The target is a cold-shock DNA-binding domain protein from the Terrabacteria group, and its sequence is: MGRQNGTIKWYNFNKGYGFITREDETEIFVSYRSIEGNGYADLREGQKVSFDVETGQKGLEAVRVRVLD
The starting binder is an antibody variable region, with a heavy chain (HC) and a light chain (LC), each numbered straight along its own sequence: VH: QVQLVQSGAEVKKPGASVKVSCKASGYTIDDYSISWVRQAPGQGIEWMGWIGPEYGLTNYAQKVQGRVTMTTDRSTSTAYMDLRSLRSDDTAVYYCARNDYFDSSRGSYPRSMDVWGQGTTVTVSS VL: DVVMTQSPLSLPVTLGQPASISCRSSQSLVSRYGDTYLNWFQQRPGQSPRRLIYKVSNRASGVPDRFSGSGSGTDFTLKISRVEAEDVGFYYCMQTLQFPFTFGGGTKVEIK

Predicted complex (target, then binder):
């Protein structure tokens, strides 16, 4: 599974997680731990990201998430 | 109305563990994250870590990484901080604090600790 | 880690006079969306801390208007316009831009 692009659907710093809308319009979970560098500090709806997909304990999740400009 | 009530003072020997409880009332514990901080006698405040709601995501300060576990119990509305392998320099007052989840209609959020527990004194001595 | 440096460490003040406390961060506390995550807390003797100010200048509910915050980027100030006896205690700045959250070393305010 190659790298994918998507857009933050929502993210809540105080919860530590959010969801990404993928290019195929499906949604995928993202934990703050999986966002590279300090990107977790201030994500908002609409922010563009790139990521890999892995299977976690609760299903598919985005990993190695990078904020794009 | 919103309150965090902590468990009572503890006296421990080096090498033991302590588990401090923090009971939330007046709100739903799974709607907010909780930070734990401590304050050694005559010293400033040190952040120990944070536990997020719902999924139990955590972030621990490096100084206590590997010795601390933070959990929540939704059924009792209680957060816990378990500190193991205690040393004398762990002597402190431990506080839980709710991290603000206040949503501004302007899309801006406070990112702060709005409600604090009363503190739990933990003394580690031989 | 973001290092927070407060000055002065001790601030003796005269009742009714202004007081000013400085806090400096080792890096900018401004988010990519323009919010600045600098907070101030008060700890009266024998009590737990309470929030005074969030996001530099926003006064928390129930905090008297004699408390104000200002600053930008890495330099921040808490002011008490007219010190009252109940203002005795320790004051801490804290950044919440990123983990780990970090506090300044504290400033003791006392009446001289």
């Amino acid at each position: 599974m190659g790298r994918q692009n998507g857009t933050i659907k929502w993210y809540n710093f105080n919860k530590g997680y959010g969801f990404i809308t993928r290019e195929d319009e499906t949604e995928i979970f993202v934990s703050y731990r999986s966002i590279e560098g300090n990107g977790y500090a201030d994500l908002r709806e609409g922010q563009k990201v790139s990521f890999d997909v892995e299977t976690g304990q609760k299903g598919l999740e985005a990993v190695r998430v990078r904020v794009l400009d | 109305q919103v309150q965090l009530v902590q468990s009572g003072a503890e006296v421990k020997k080096p090498g033991a563990s302590v588990k401090v409880s923090c009971k939330a009332s007046g709100y739903t514990i799974d709607d907010y994250s909780i930070s734990w901080v401590r304050q050694a006698p005559g010293q400033g405040i040190e952040w120990m870590g944070w536990i997020g709601p719902e999924y139990g995501l955590t972030n621990y300060a490096q100084k206590v990484q590997g010795r601390v576990t933070m959990t929540t119990d939704r059924s009792t509305s209680t957060a816990y901080m378990d500190l193991r392998s205690l040393r004398s320099d762990d002597t402190a007052v431990y506080y839980c604090a709710r991290n603000d989840y206040f949503d501004s209609s302007r899309g801006s959020y406070p990112r702060s600790m709005d409600v604090w527990g009363q503190g739990t004194t933990v003394t580690v001595s031989s | 880690d973001v290092v927070m440096t407060q000055s002065p460490l001790s601030l003796p003040v005269t009742l009714g006079q202004p007081a000013s406390i400085s806090c400096r961060s080792s890096q900018s506390l401004v988010s990519r969306y323009g919010d600045t995550y600098l907070n101030w807390f008060q700890q009266r003797p024998g009590q737990s801390p309470r929030r005074l100010i969030y996001k530099v200048s926003n006064r928390a509910s129930g905090v008297p208007d004699r408390f104000s915050g200002s600053g930008s980027g890495t330099d921040f100030t808490l002011k008490i316009s007219r010190v009252e006896a109940e203002d005795v205690g320790f004051y801490y700045c804290m950044q919440t831009l990123q983990f780990p959250f970090t506090f300044g070393g504290g400033t003791k305010v006392e009446i001289k």
Every effect I describe rests on how a structure prediction model scores the interface, so structures and outcomes alike are computed, not measured.

We begin with a double mutant, HC R111->D plus LC S31->K. It scores far below the starting design, so the start remains our reference. HC R111, in CDR-H3, packs on the target's F13 and its side chain H-bonds to the backbone of A41. LC S31, in CDR-L1, packs on the target's D42. With both mutations the model can no longer place the complex with confidence, so there are no new contacts to trust. Swapping a long positive side chain for a short negative one probably costs the R111 contacts, but the pair doesn't tell us which mutation does the harm.

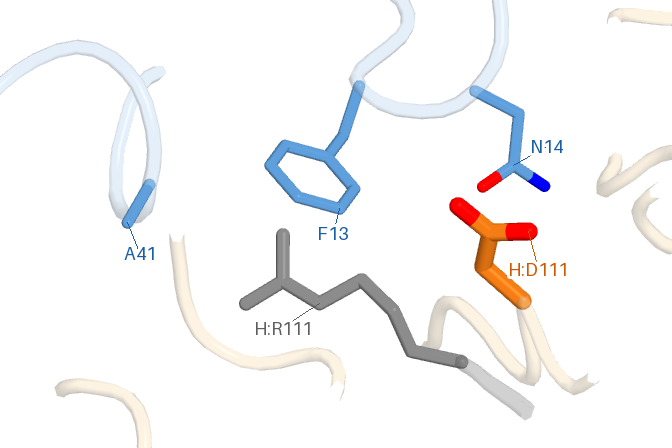
Close-up of HC R111->D with the target's F13, N14 and A41; the old side chain is gray, the new one orange and the target's residues blue. The close-ups each come from a single predicted structure, whose polar contacts are dashed; only those that persist from model to model count as bonds in the text.

Next, a single mutation in CDR-H3: HC Y101->W. Predicted binding is weaker, and the starting design stays in place. Y101 H-bonds to the target's N12 and packs on N12 and K15. W101 packs on N14 instead, while LC R32 picks up a contact with V67. Tryptophan is aromatic too, but it is bulkier and lacks tyrosine's hydroxyl, which may be why the N12 contacts go.

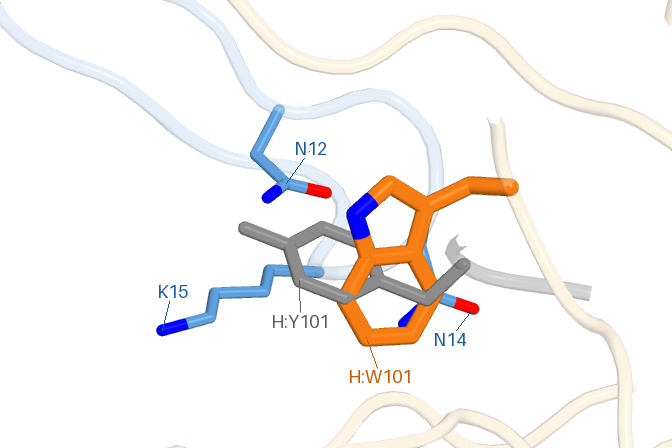
Close-up of HC Y101->W with the target's N12, N14 and K15.

Now HC T58->L, in CDR-H2. This one is expected to reduce affinity, so we keep the start. T58 H-bonds through its backbone to the target's Y32 and R33, and through its side chain to R33. L58 has only a marginal contact with Y32, and the whole pose shifts: HC W50 leaves K15 and G16 for F13, and HC S33 loses its H-bond to the backbone of N14. Leucine's side chain can't form H-bonds, which plausibly explains part of the loss.

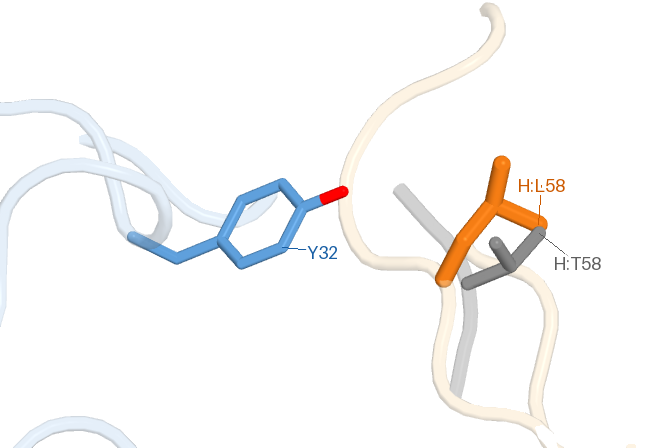
Close-up of HC T58->L with the target's Y32, the old binder laid onto the new pose.

Here is a pair on the heavy chain: G52->N in CDR-H2 plus Y101->P in CDR-H3. The modelled interaction gets weaker, and again the start is retained. N52 actually gains something, packing on the target's K15 and H-bonding to its backbone, where G52 made only slight contact. P101, however, has no steady contact, so tyrosine's links to N12 and K15 are gone. Nearby, HC P53 leaves K15 and HC L57 leaves Y32. Proline has neither the ring nor the hydroxyl of tyrosine, a likely contributor, though the two mutations aren't separated.

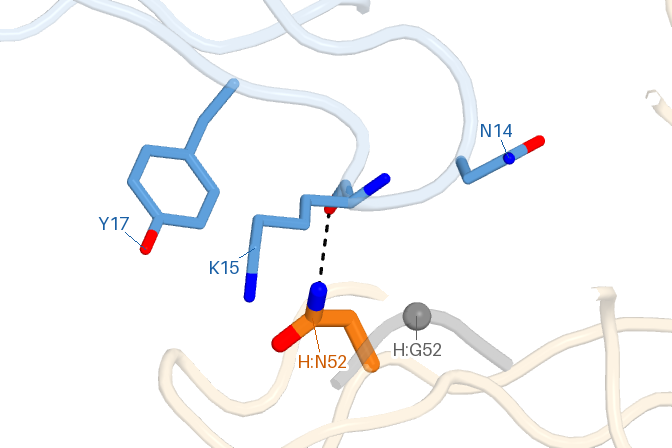
Close-up of HC G52->N with the target's N14, K15 and Y17.

Another pair, this time across both chains: HC L57->M plus LC R32->L. Predicted binding is much weaker, and we stay with the start. HC L57, in CDR-H2, packs on the target's G16, Y17 and Y32; LC R32, in CDR-L1, packs on D42. The mutant has no reliable pose, so its contacts can't explain the drop. Methionine is still hydrophobic, whereas leucine at LC 32 gives up a positive charge beside an acidic residue, but the blame can't be divided.

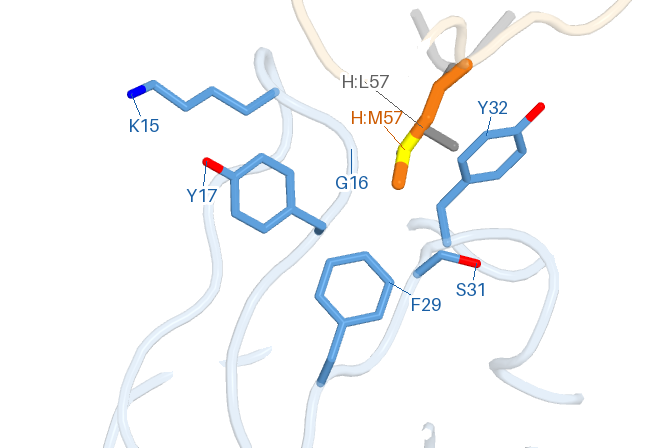
Close-up of HC L57->M with the target's K15, G16, Y17, F29, S31 and Y32.

We return to CDR-L1 with LC S31->A alone. This mutation is expected to enhance affinity, and the mutant becomes the best design so far. A31 still packs on the target's D42, just as S31 did, and the neighboring LC Y33 gains a backbone H-bond to D42. The serine hydroxyl had no H-bond to the target in the model, so perhaps little is lost by removing it.

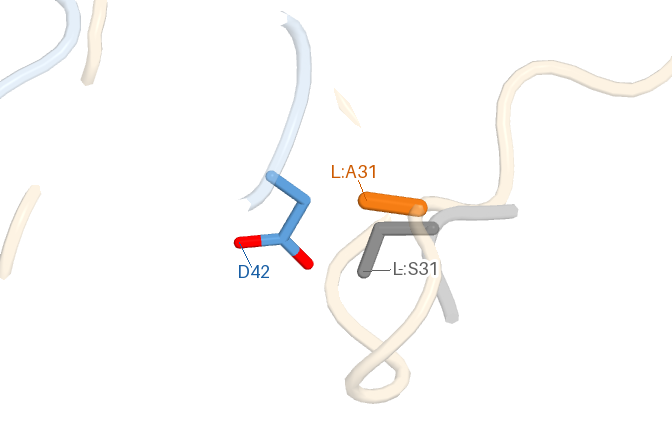
Close-up of LC S31->A with the target's D42.

On that background comes HC D100->E plus LC F101->W. The mutant scores far below the best design so far and is dropped. HC D100, in CDR-H3, makes a backbone H-bond to the target's N14; E100 has no steady contact. LC W101, in CDR-L3, still packs on F13 as F101 did. HC S33 and P53 gain contacts with N14, but these don't rescue the score. Glutamate keeps the charge and adds length, so extra size at HC 100 may be a problem, with the tryptophan a second suspect.

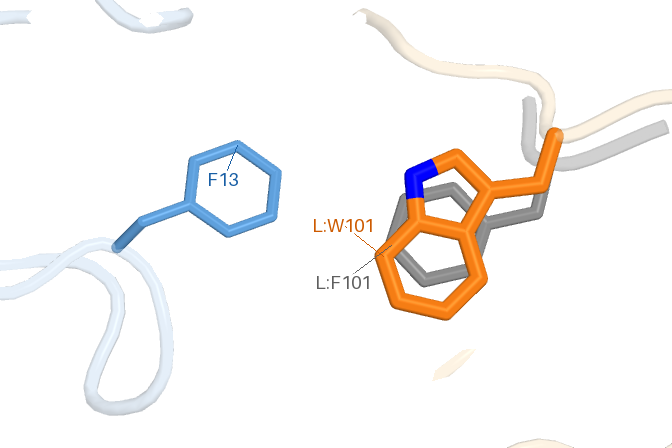
Close-up of LC F101->W with the target's F13.

A subtle one now: LC L97->I, in CDR-L3. Predicted binding gets weaker, so the S31->A design stands. L97 only grazes the target's F13 and A41, and I97 keeps just the slight touch on A41. HC Y101 also stops packing on N12. Both side chains are hydrophobic and of equal size, and these small contact changes don't really explain the result.

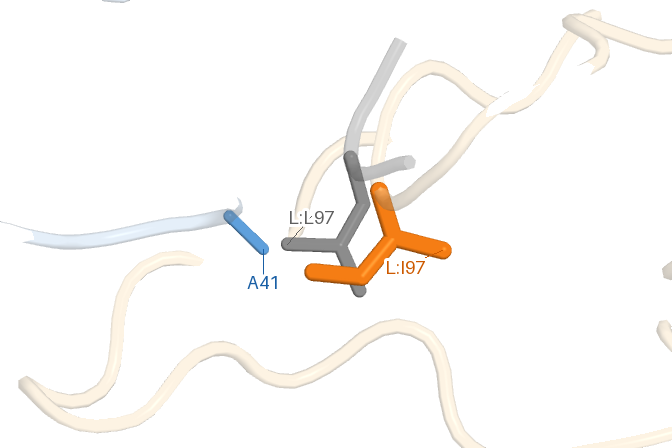
Close-up of LC L97->I with the target's A41.

Staying on the light chain, we combine R32->K with F99->M. The modelled interaction is far weaker, and the best design so far is unchanged. R32 packs on the target's D42 and makes a backbone H-bond to it. F99, in CDR-L3, packs on F13, Y32 and Y40, with a backbone H-bond to Y40. The model finds no dependable placement for the mutant. Lysine preserves the positive charge, but methionine loses the aromatic ring amid three aromatic target residues, which may matter; the pair leaves that open.

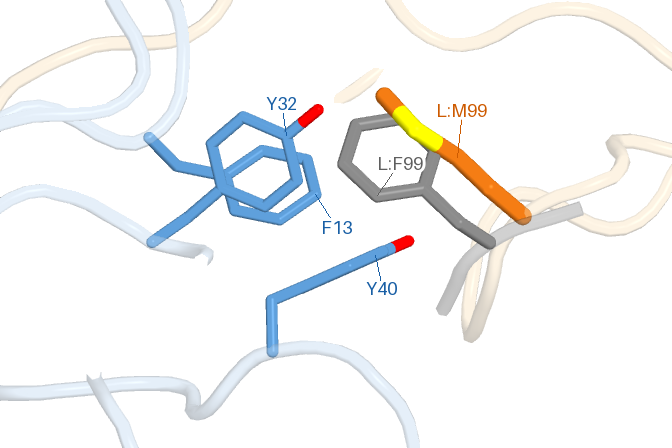
Close-up of LC F99->M with the target's F13, Y32 and Y40.

The same light-chain position returns in HC W50->H plus LC F99->L. This mutant is expected to reduce affinity severely, so it goes no further. HC W50, in CDR-H2, packs on the target's K15, G16 and Y32, and LC F99 holds its aromatic contacts. Once more the predicted placement is unreliable. Both replacements are smaller than the originals, so lost packing is a reasonable guess, but not one we can assign to either chain.

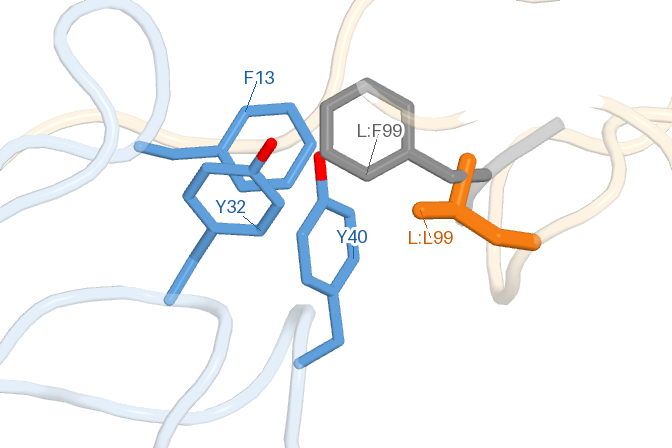
Close-up of LC F99->L with the target's F13, Y32 and Y40.

Back to CDR-H3 for a single mutation, HC D100->K. It scores far below the best design so far, which we keep. The backbone H-bond to the target's N14 disappears and K100 makes only fleeting contact there. HC S33 now packs on N14 and HC Y101 on F13, without compensating. Lysine reverses the charge and is longer; since the longer glutamate also did badly, albeit in a pair, size is a plausible common factor.

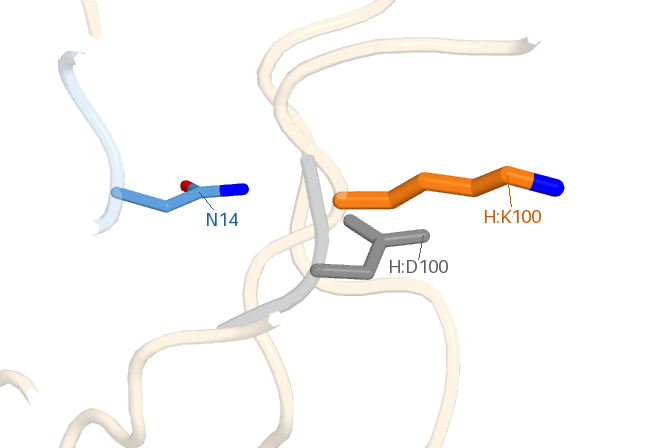
Close-up of HC D100->K with the target's N14.

What about a larger aromatic at LC 99? The mutation is F99->W, by itself. Predicted binding is much weaker, and S31->A remains our base. Yet W99 keeps every listed contact: packing on the target's F13, Y32 and Y40, and the backbone H-bond to Y40. HC W50 even gains a side-chain H-bond to the backbone of N14. So the contacts don't explain this drop. Tryptophan's extra bulk may strain the fit, but that is only an inference.

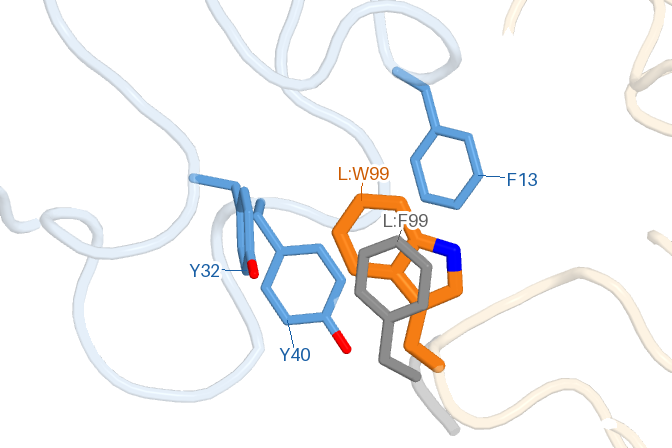
Close-up of LC F99->W with the target's F13, Y32 and Y40.

Two CDR-L3 mutations follow: LC T96->N plus LC F101->R. The mutant scores below the best design so far and isn't adopted. N96 brushes F13 much as T96 did, and R101 still packs on F13. The losses are on the heavy chain: D100 gives up its backbone H-bond to N14, and R111 gives up both F13 and the backbone of A41. HC S33 gains H-bonds and packing at N14. A second arginine near HC R111 might disturb it through charge repulsion, though the pair doesn't prove it.

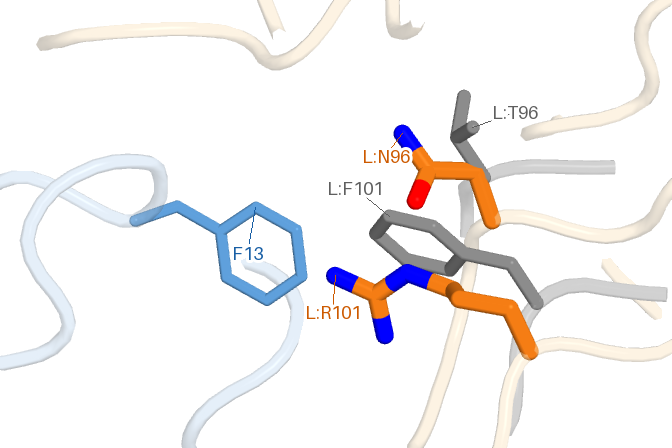
Close-up of LC T96->N and F101->R with the target's F13.

Next is LC T96->D plus LC F99->Y. The modelled interaction gets stronger, and this mutant becomes the best design so far, with S31->A still in it. D96 makes only the slight contact with the target's F13 that T96 made. Y99 keeps all of phenylalanine's contacts and adds a side-chain H-bond to the backbone of F13. Elsewhere HC R111 gains a backbone H-bond to N14, and LC R32 trades its contacts with D42 for a side-chain H-bond to the backbone of G39. Tyrosine keeps the ring and brings a polar hydroxyl, a sensible reason for the gain, but T96->D may share in it.

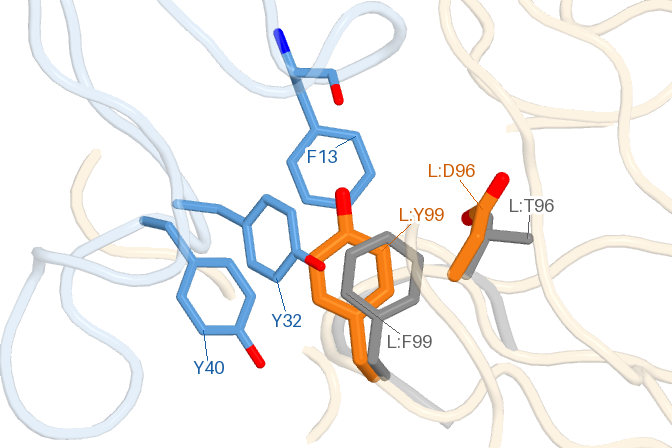
Close-up of LC T96->D and F99->Y with the target's F13, Y32 and Y40.

On this new background we try HC N59->E plus HC Y109->T. Predicted binding is weaker, so the mutant is set aside. E59, in CDR-H2, still packs on the target's Y32 and adds an H-bond to it. Position 109, in CDR-H3, has no steady contact before or after. But HC T58 loses its side-chain H-bond to R33, HC L57 its packing on S31, and LC R32 its H-bond to G39. Those losses may outweigh the one gain.

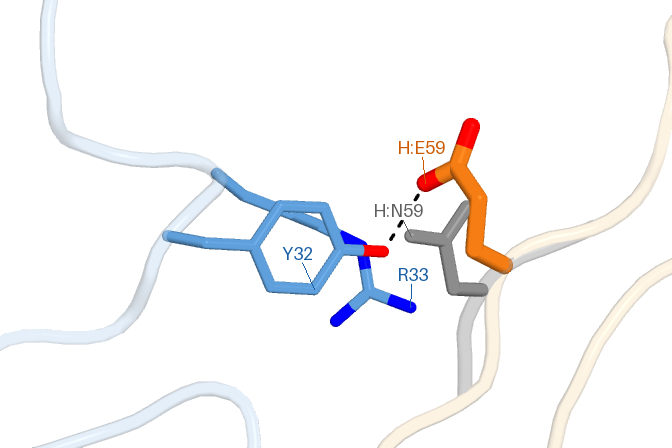
Close-up of HC N59->E with the target's Y32 and R33.

HC W50 comes up again, now alone, as W50->L. The mutant is expected to have far lower affinity, and we hold on to the previous design. W50 packs on the target's K15, G16 and Y32; with L50 the model has no confidence in how the partners meet. Leucine is hydrophobic but much smaller and not aromatic, so it probably can't fill tryptophan's place.

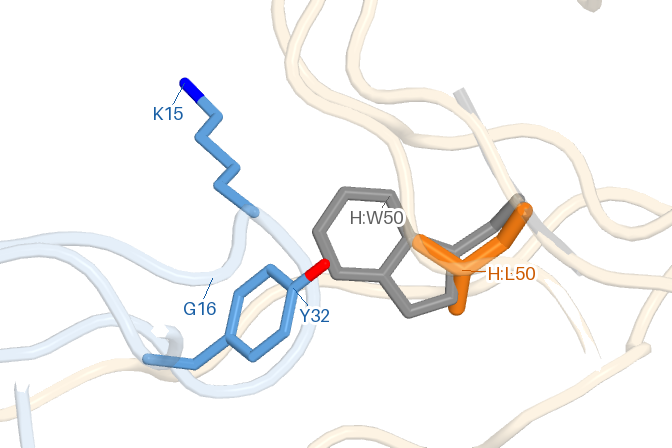
Close-up of HC W50->L with the target's K15, G16 and Y32, the mutant laid onto the earlier design's pose.

Now HC R106->S plus LC L97->Y. Predicted binding is essentially unchanged, and the best design so far keeps its place. HC 106, in CDR-H3, has no steady contact with either residue. LC Y97 packs on the target's A41 just as L97 does, and LC Y37 gains an H-bond to D42. With the main contact preserved, a flat result is unsurprising, though opposing effects could also cancel.

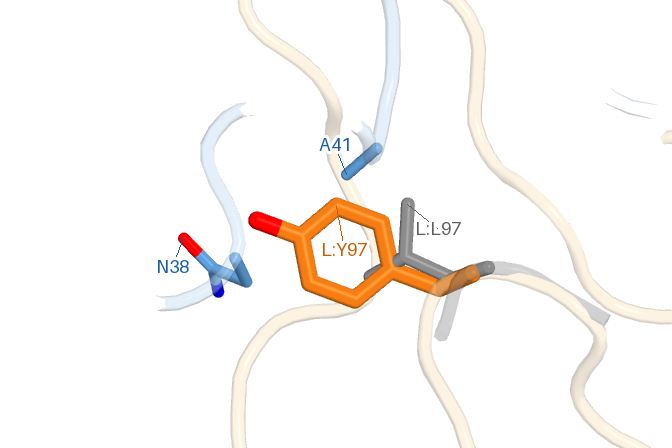
Close-up of LC L97->Y with the target's N38 and A41.

So the overall best design carries three light-chain mutations, S31->A, T96->D and F99->Y, and scores far above the start: VH: QVQLVQSGAEVKKPGASVKVSCKASGYTIDDYSISWVRQAPGQGIEWMGWIGPEYGLTNYAQKVQGRVTMTTDRSTSTAYMDLRSLRSDDTAVYYCARNDYFDSSRGSYPRSMDVWGQGTTVTVSS VL: DVVMTQSPLSLPVTLGQPASISCRSSQSLVARYGDTYLNWFQQRPGQSPRRLIYKVSNRASGVPDRFSGSGSGTDFTLKISRVEAEDVGFYYCMQDLQYPFTFGGGTKVEIK

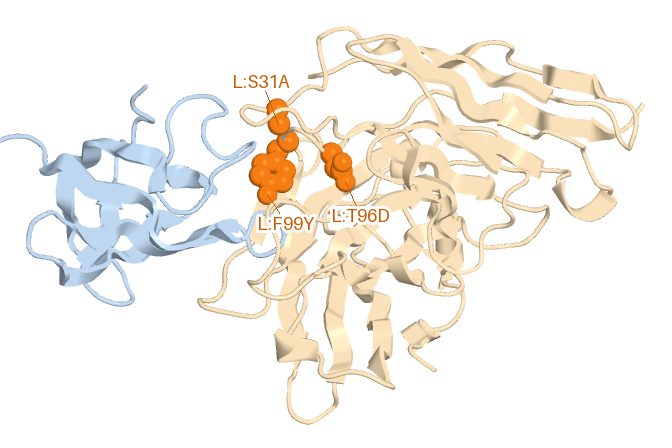
The whole final complex, with the target pale blue, the binder pale orange and the side chains that differ from the start as orange spheres.

What does this target want from a binder? The predictions favor an aromatic residue at LC 99, set among the target's F13, Y32 and Y40. Tyrosine looks best, though it was only tried alongside T96->D; tryptophan alone does badly, and leucine and methionine fail in pairs. They also favor the large tryptophan at HC 50, over K15, G16 and Y32: leucine alone is a severe loss, and histidine fails in a pair.

Around N12, N14 and K15, the predictions favor tyrosine at HC 101 and a short aspartate at HC 100, where lysine alone, and glutamate in a pair, do poorly. HC 58 should stay a small, H-bonding threonine beside Y32 and R33. Arginine at HC 111 and leucine at HC 57 look worth keeping, but their replacements were only tested in pairs.

At the edge near D42, small alanine at LC 31 is favored. HC E54 pairs with K15 and LC D35 with R44, so opposite charges look suitable there, though neither position was varied. What to avoid, then, is shrinking the central aromatics, lengthening HC 100, or judging a mutation by its own new contacts alone: several mutants gain an H-bond and still score worse.